Shaping a nanobody for a helical site on a PE family protein

A protein surface that mixes small hydrophobic side chains with charges of both signs poses a double problem: a binder must cover the nonpolar patches while accommodating the charged groups between them. The target here, a PE family protein from Amycolatopsis, offered such a surface, with alanines and leucines set among arginines and glutamates on its helices. All the structures and binding outcomes that follow were computed, and none rests on a measurement.

The target sequence, possibly a single domain of the protein, was: MNASAPDDVRALLARLHTQLRLLIPALTITEGGRQAEVLLARLRESTNEAARTLSAVEPIVLAAIEEALRHAVAREHDEARTELLNAYHRLSVLIHREPRREEAAHERTRRWSISDTHPRADTG

The starting nanobody was: EVQLVESGGGLVQTGDSLRLSCAASGSISSVPLWAWFRQAPGKQRELVARVGSFFEPYYADFAKVRFTISRDTAKQTVYLQMSSLRPEDTAVYYCAVFFSSYDYWGQGTQVTVSS

Modelled complex:
Amino acid sequence: MNASAPDDVRALLARLHTQLRLLIPALTITEGGRQAEVLLARLRESTNEAARTLSAVEPIVLAAIEEALRHAVAREHDEARTELLNAYHRLSVLIHREPRREEAAHERTRRWSISDTHPRADTG
Amino acid sequence: EVQLVESGGGLVQTGDSLRLSCAASGSISSVPLWAWFRQAPGKQRELVARVGSFFEPYYADFAKVRFTISRDTAKQTVYLQMSSLRPEDTAVYYCAVFFSSYDYWGQGTQVTVSS
Repeated sequence: MNASAPDDVRALLARLHTQLRLLIPALTITEGGRQAEVLLARLRESTNEAARTLSAVEPIVLAAIEEALRHAVAREHDEARTELLNAYHRLSVLIHREPRREEAAHERTRRWSISDTHPRADTG
Repeated sequence: EVQLVESGGGLVQTGDSLRLSCAASGSISSVPLWAWFRQAPGKQRELVARVGSFFEPYYADFAKVRFTISRDTAKQTVYLQMSSLRPEDTAVYYCAVFFSSYDYWGQGTQVTVSS
């Protein structure tokens, strides 16, 4: 297969989503033990693989993961979990949504998200 | 409230270098993610580079060899070092900062590369 950009993007985001799903309860259960450290390392790797896509599509997810890692290094596990849940929720929406006109009521919210990922120099 | 102050743009010749700077001010915590975007006339705004604390800097394909993003955490400032500039690099360059729930954008700085 020569090109698979949309499928590759969804696969990358799905892998990251899975890592978040595993890490969030591990942080709660292990209080930041060895299992959580392994999962944090996997999250960093998966995020790095998806970073190009996240930078273009939803930089706020990458920012949330950056914040979570900062908290984890500081051993602020509740705060890290909160940021991982934010990233997980946003990814869940991205992965399970298709662009549809029927979501016009969400367009203001999606417009806000689109504005968050695109410069607004000349459009209102 | 965060304010971004961009500087370093201007008119240069092909082959020149420029360093763009963007300083964040206001009541903010450490910035999780910095980015540079650019918009050329008649084109969509595009990511140039981004940098945080935990991931390697990312560059668009056109920027990988010639541009370097860096940050100074103490000054809450991000830089874009641009080398070997070409006319196709002519654009308004925007600084952006991203937090987990909001983002802020600069007004943009013009870079014009003449032949």

Residues are numbered sequentially along each chain, without an antibody numbering scheme. In the starting model, the binder's CDR2 loop laid Phe54 and Phe55 against the target around Glu66 and Leu69. CDR1 lay over the target's Ala63, and CDR3 reached its Pro59, Ala64 and Glu83. Each design made one swap in the binder and was compared with the working design, the best found up to that point.

The first design changed Tyr58 to Arg in CDR2, and on this prediction binding would be far weaker. The tyrosine had packed against the target's Arg52, whereas the variant could not be placed on the target with confidence. Setting one positive charge beside another was a plausible cause.

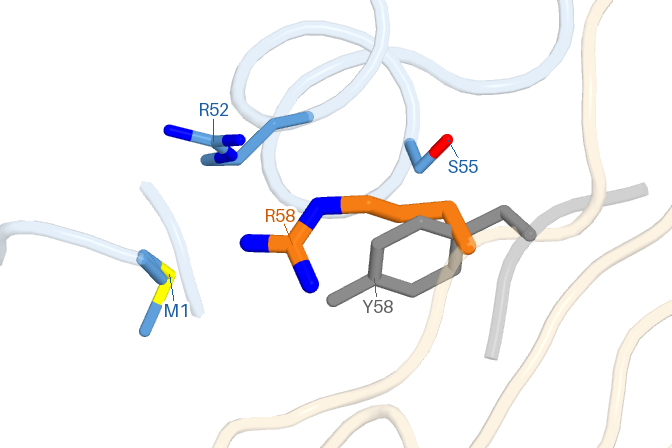
Binder Tyr58 to Arg near target Met1, Arg52 and Ser55, with the old side chain in gray, the new one in orange and target residues in blue. In every panel, a dashed line is a polar contact in that particular model; the description keeps to bonds found in a majority of the models.

Phe54 to Gly, also in CDR2, was computed to bind far more weakly than the working design. The ring had contacted the target's Arg44, Glu66, Leu69, Arg70 and Val73, while its backbone hydrogen-bonded to Glu66. No reliable binding geometry emerged for glycine, which has no side chain to cover that patch and may also have loosened the loop.

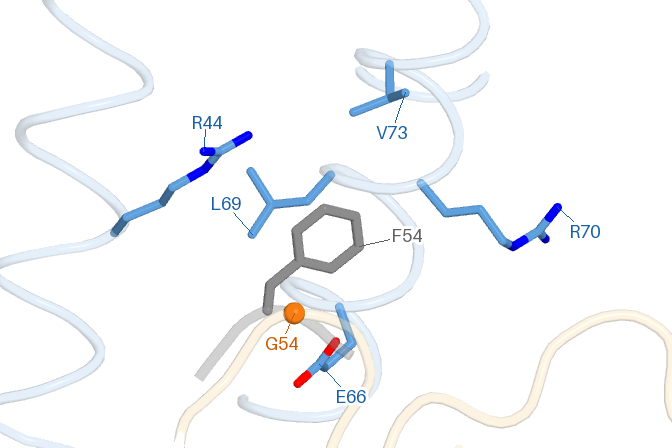
Binder Phe54 to Gly, overlaid on the earlier pose, with target Arg44, Glu66, Leu69, Arg70 and Val73.

According to the model, Arg50 to Lys in CDR2 probably lowered affinity sharply. The arginine had hydrogen-bonded to the target's Ser55 and packed against both Ser55 and Leu62; with lysine, the complex became uncertain. Since the charge was conserved, arginine's reach and its flat, hydrogen-bonding guanidinium group seemed to matter.

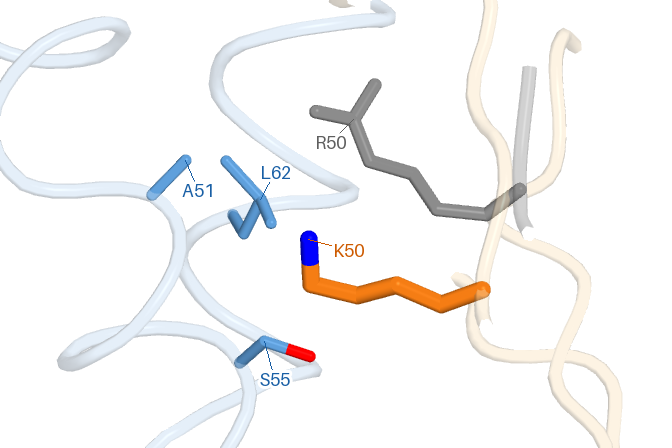
Binder Arg50 to Lys beside target Ala51, Ser55 and Leu62.

Leu33 to Phe in CDR1 was a heavy loser for predicted binding. Leucine had rested on the target's Pro59, Leu62 and Ala63, and the variant found no convincing placement. A rigid ring was probably too bulky for a position so close to the helix.

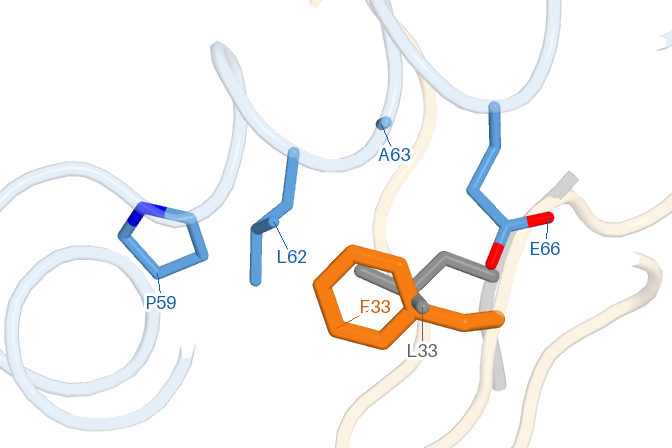
Binder Leu33 to Phe facing target Pro59, Leu62, Ala63 and Glu66.

Changing Gly52 to Asp in CDR2 would, by the calculation, make binding much weaker. The glycine had only grazed the target's Glu66, and the aspartate variant had no dependable pose. The swap presumably added both bulk and negative charge next to a carboxylate that the loop's backbone was already engaging.

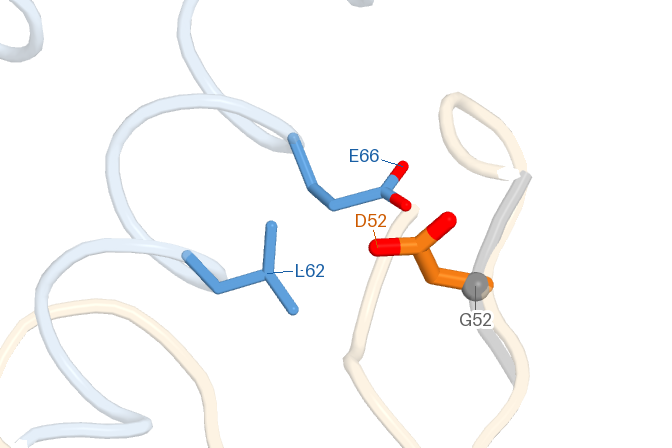
Binder Gly52 to Asp, overlaid on the earlier pose, with target Leu62 and Glu66.

Against the working design, Pro32 to Ala in CDR1 was predicted to be weaker. Proline had packed on the target's Ala63 and Glu67, but alanine held no lasting contact. The binder shifted, its Val31 meeting the target's Glu67 and Arg70 while its Phe55 left the target's Ile65. The proline ring may have supplied both packing surface and loop stiffness.

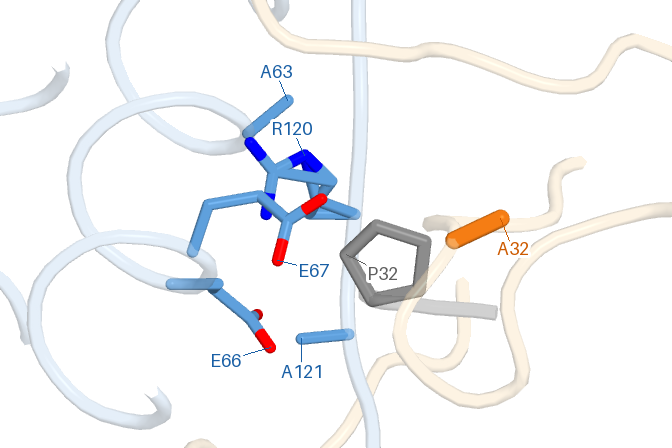
Binder Pro32 to Ala with target Ala63, Glu66, Glu67, Arg120 and Ala121.

In the model, Phe54 to Ile left affinity about the same. Isoleucine kept the backbone hydrogen bond to the target's Glu66 and packed on Glu66 and Leu69, but missed Arg44, Arg70 and Val73. The binder's Pro32 also lost the target's Glu67. Possibly in compensation, the binder's Val31 gained packing and a backbone hydrogen bond with the target's Arg70, and its Phe55 gained a backbone bond to Glu66. The working design retained phenylalanine.

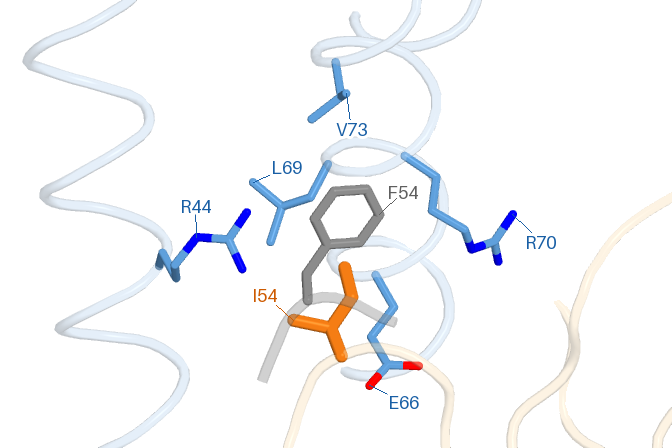
Binder Phe54 to Ile with target Arg44, Glu66, Leu69, Arg70 and Val73.

Arg50 to Tyr counted as a large loss for predicted binding. Arginine's contacts with the target's Ser55 and Leu62 gave way to a complex that could not be modelled confidently. Neither lysine's charge nor tyrosine's flat, polar ring had sufficed, suggesting that the position needed arginine's combination of properties.

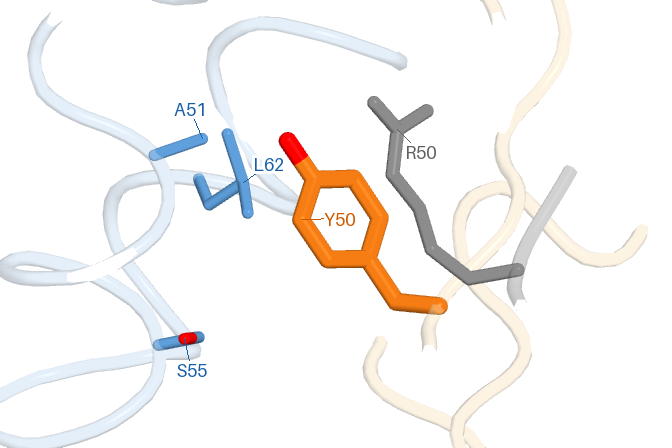
Binder Arg50 to Tyr beside target Ala51, Ser55 and Leu62.

On the next prediction, Tyr102 to Arg in CDR3 would make binding stronger. The tyrosine had made no steady contact, and the arginine merely brushed the target's Ile60, so the contacts did not explain the gain. The swap entered the working design.

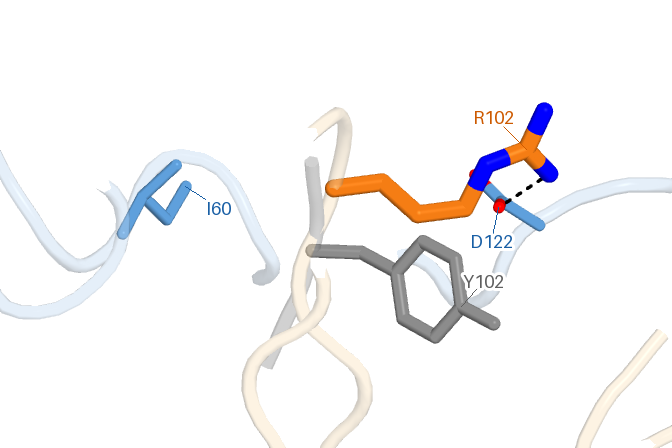
Binder Tyr102 to Arg with target Ile60 and Asp122.

Tyr58 to Ile was computed to be stronger than that working design. Isoleucine kept the packing on the target's Arg52 and added Ala51. As the pose shifted, the binder's Leu33 gained the target's Glu66, and its Glu56 formed a backbone hydrogen bond to the target's Asn48. The binder's Phe55 traded the target's Arg44 and Thr47 for Ala51, and its Arg50 left the target's Leu62. A compact, uncharged side chain apparently suited the alanine's methyl group and the hydrocarbon stem of Arg52, without the repulsion an arginine would bring. This swap was carried forward too.

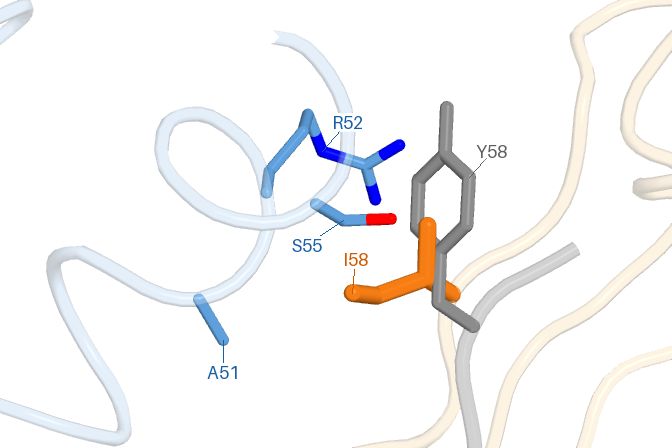
Binder Tyr58 to Ile with target Ala51, Arg52 and Ser55.

The model indicated that Phe54 to Val probably lowered affinity greatly. Valine packed only on the target's Glu66 and Leu69, and lost the backbone hydrogen bond that isoleucine had kept. The binder moved, giving up contacts through Pro32, Leu33 and Phe55, although its Arg50 gained a salt bridge to the target's Glu66. Valine may have been too small to seat the loop, though isoleucine had been tested in a different background.

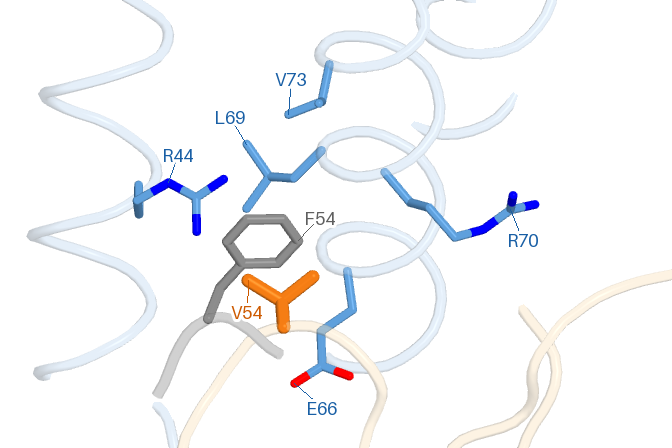
Binder Phe54 to Val with target Arg44, Glu66, Leu69, Arg70 and Val73.

Ser100 to Arg in CDR3 was a loser for predicted binding. Serine had packed on the target's Ala64 and hydrogen-bonded to Glu67 and Glu83. Despite those nearby acids, arginine made no persistent contact. The pose also shifted, parting the binder's Pro32 from the target's Glu67 and its Leu33 from Glu66, and this rearrangement may have contributed to the cost.

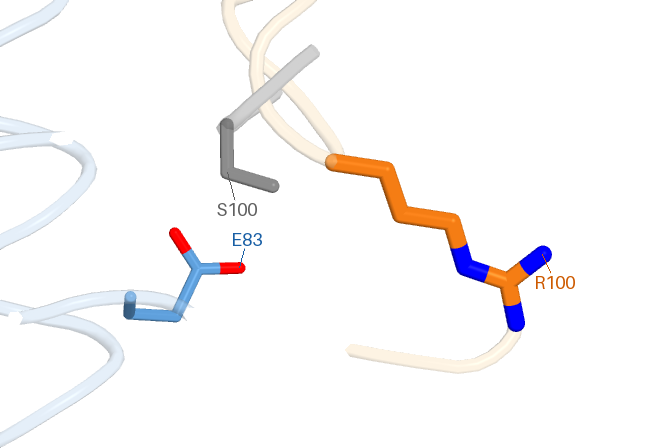
Binder Ser100 to Arg near target Glu83, with the old binder overlaid on the new pose.

Leu33 to Ala would, on the computed evidence, make binding stronger. Leucine had by then been packing on the target's Leu62, Ala63 and Glu66; alanine only skimmed the latter two. In the shifted pose, the binder's Arg50 exchanged its hydrogen bond to the target's Ser55 for packing on Leu62 and a salt bridge with Glu66. The binder's Phe55 moved from the target's Ala51 to Thr47, and its Glu56 lost the bond to Asn48. Taken with the phenylalanine result, this suggested that less bulk at position 33 let neighboring residues settle better. Alanine joined the working design.

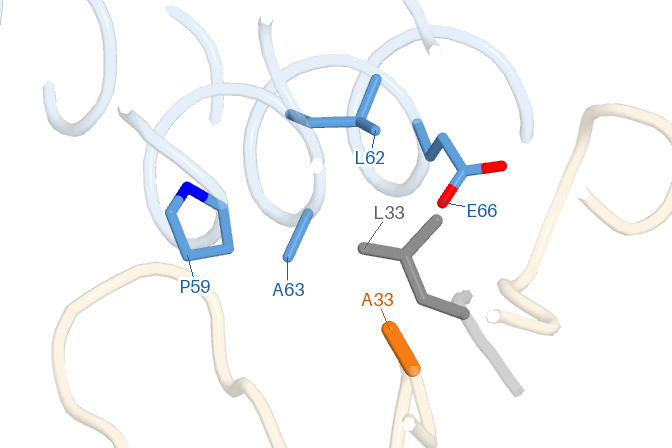
Binder Leu33 to Ala facing target Pro59, Leu62, Ala63 and Glu66.

Compared with the working design, Ser101 to Gly in CDR3 was predicted to be roughly equivalent. Serine had made glancing contact with the target's Ile60, and glycine did so with Ile60 and Asn86. The side chain seemed to contribute little, and serine stayed.

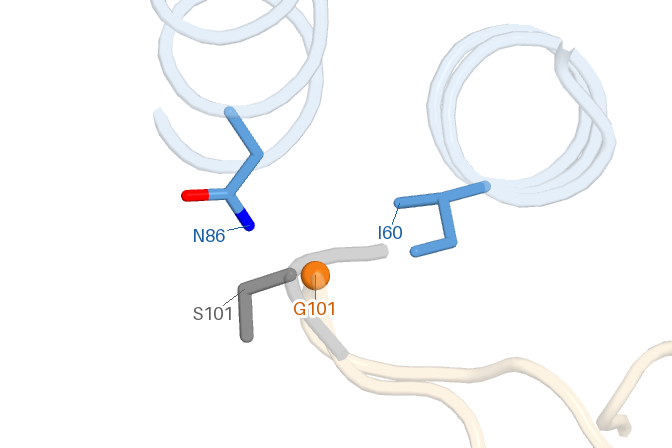
Binder Ser101 to Gly near target Ile60 and Asn86, with the old binder overlaid on the new pose.

Ser100 to Arg, now made alongside Ala33, probably did little to the modelled affinity. Serine had packed on the target's Ala64 and hydrogen-bonded to Glu83 and Asn86, and arginine again found no stable partner. This time the rest of the interface held still, which may explain the milder result. Serine was kept.

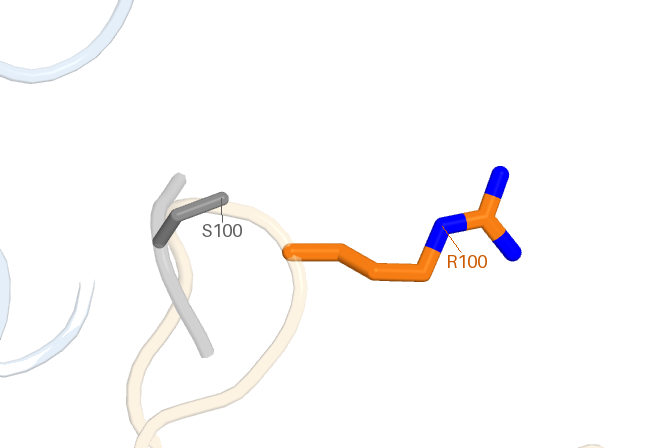
Binder Ser100 to Arg, with the old binder overlaid on the new pose and no target residue close enough to draw.

Phe54 to Arg was a severe loser for predicted binding. Arginine preserved the backbone hydrogen bond to the target's Glu66 and packed on Glu66 and Leu69, but it lost Arg70 and Val73 and brought its charge close to Arg44. The binder's Phe55 also came off the target's Leu69. Repulsion combined with poorer hydrophobic coverage was the likely explanation.

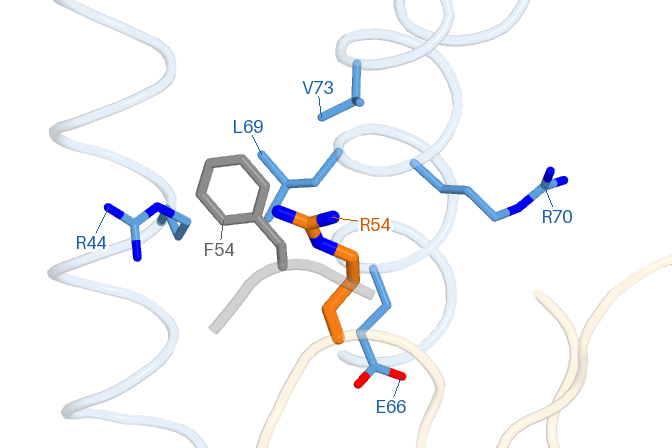
Binder Phe54 to Arg with target Arg44, Glu66, Leu69, Arg70 and Val73.

The best design overall thus carried Leu33 to Ala, Tyr58 to Ile and Tyr102 to Arg. It was predicted to bind far better than the starting nanobody, with a confidently modelled interface.

Its sequence was: EVQLVESGGGLVQTGDSLRLSCAASGSISSVPAWAWFRQAPGKQRELVARVGSFFEPIYADFAKVRFTISRDTAKQTVYLQMSSLRPEDTAVYYCAVFFSSRDYWGQGTQVTVSS

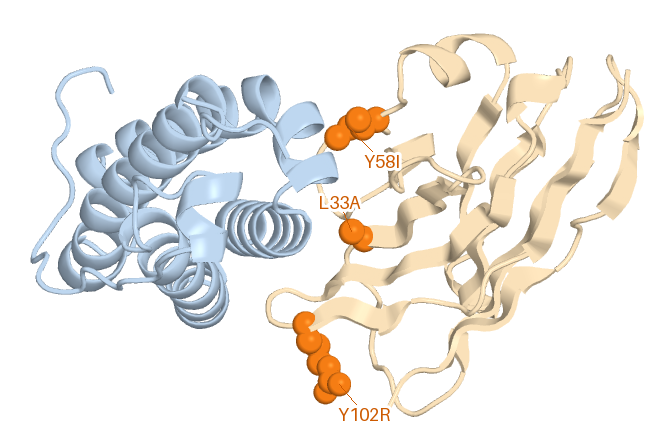
The final complex, with the target in pale blue, the binder in pale orange and the side chains that differ from the start as orange spheres.

For this target, the predictions favored an interface centered on CDR2. The binder's Phe54 and Phe55 covered the surface around the target's Leu69, while the backbone of binder residues 53 to 55 hydrogen-bonded to the target's Glu66. Position 54 called for a sizable hydrophobic side chain, with isoleucine the only substitute tolerated. Position 50 favored arginine, paired with the same glutamate, and position 58 favored a compact hydrophobe against the target's Ala51 and Arg52. In CDR1, proline at 32 and a small residue at 33 did best. In CDR3, arginine helped at 102 for unclear reasons but never improved on serine at 100. The predictions disfavored positive charge facing the target's Arg44 or Arg52, an acid in place of the binder's Gly52, extra bulk at 33, and a residue as small as valine or glycine at 54.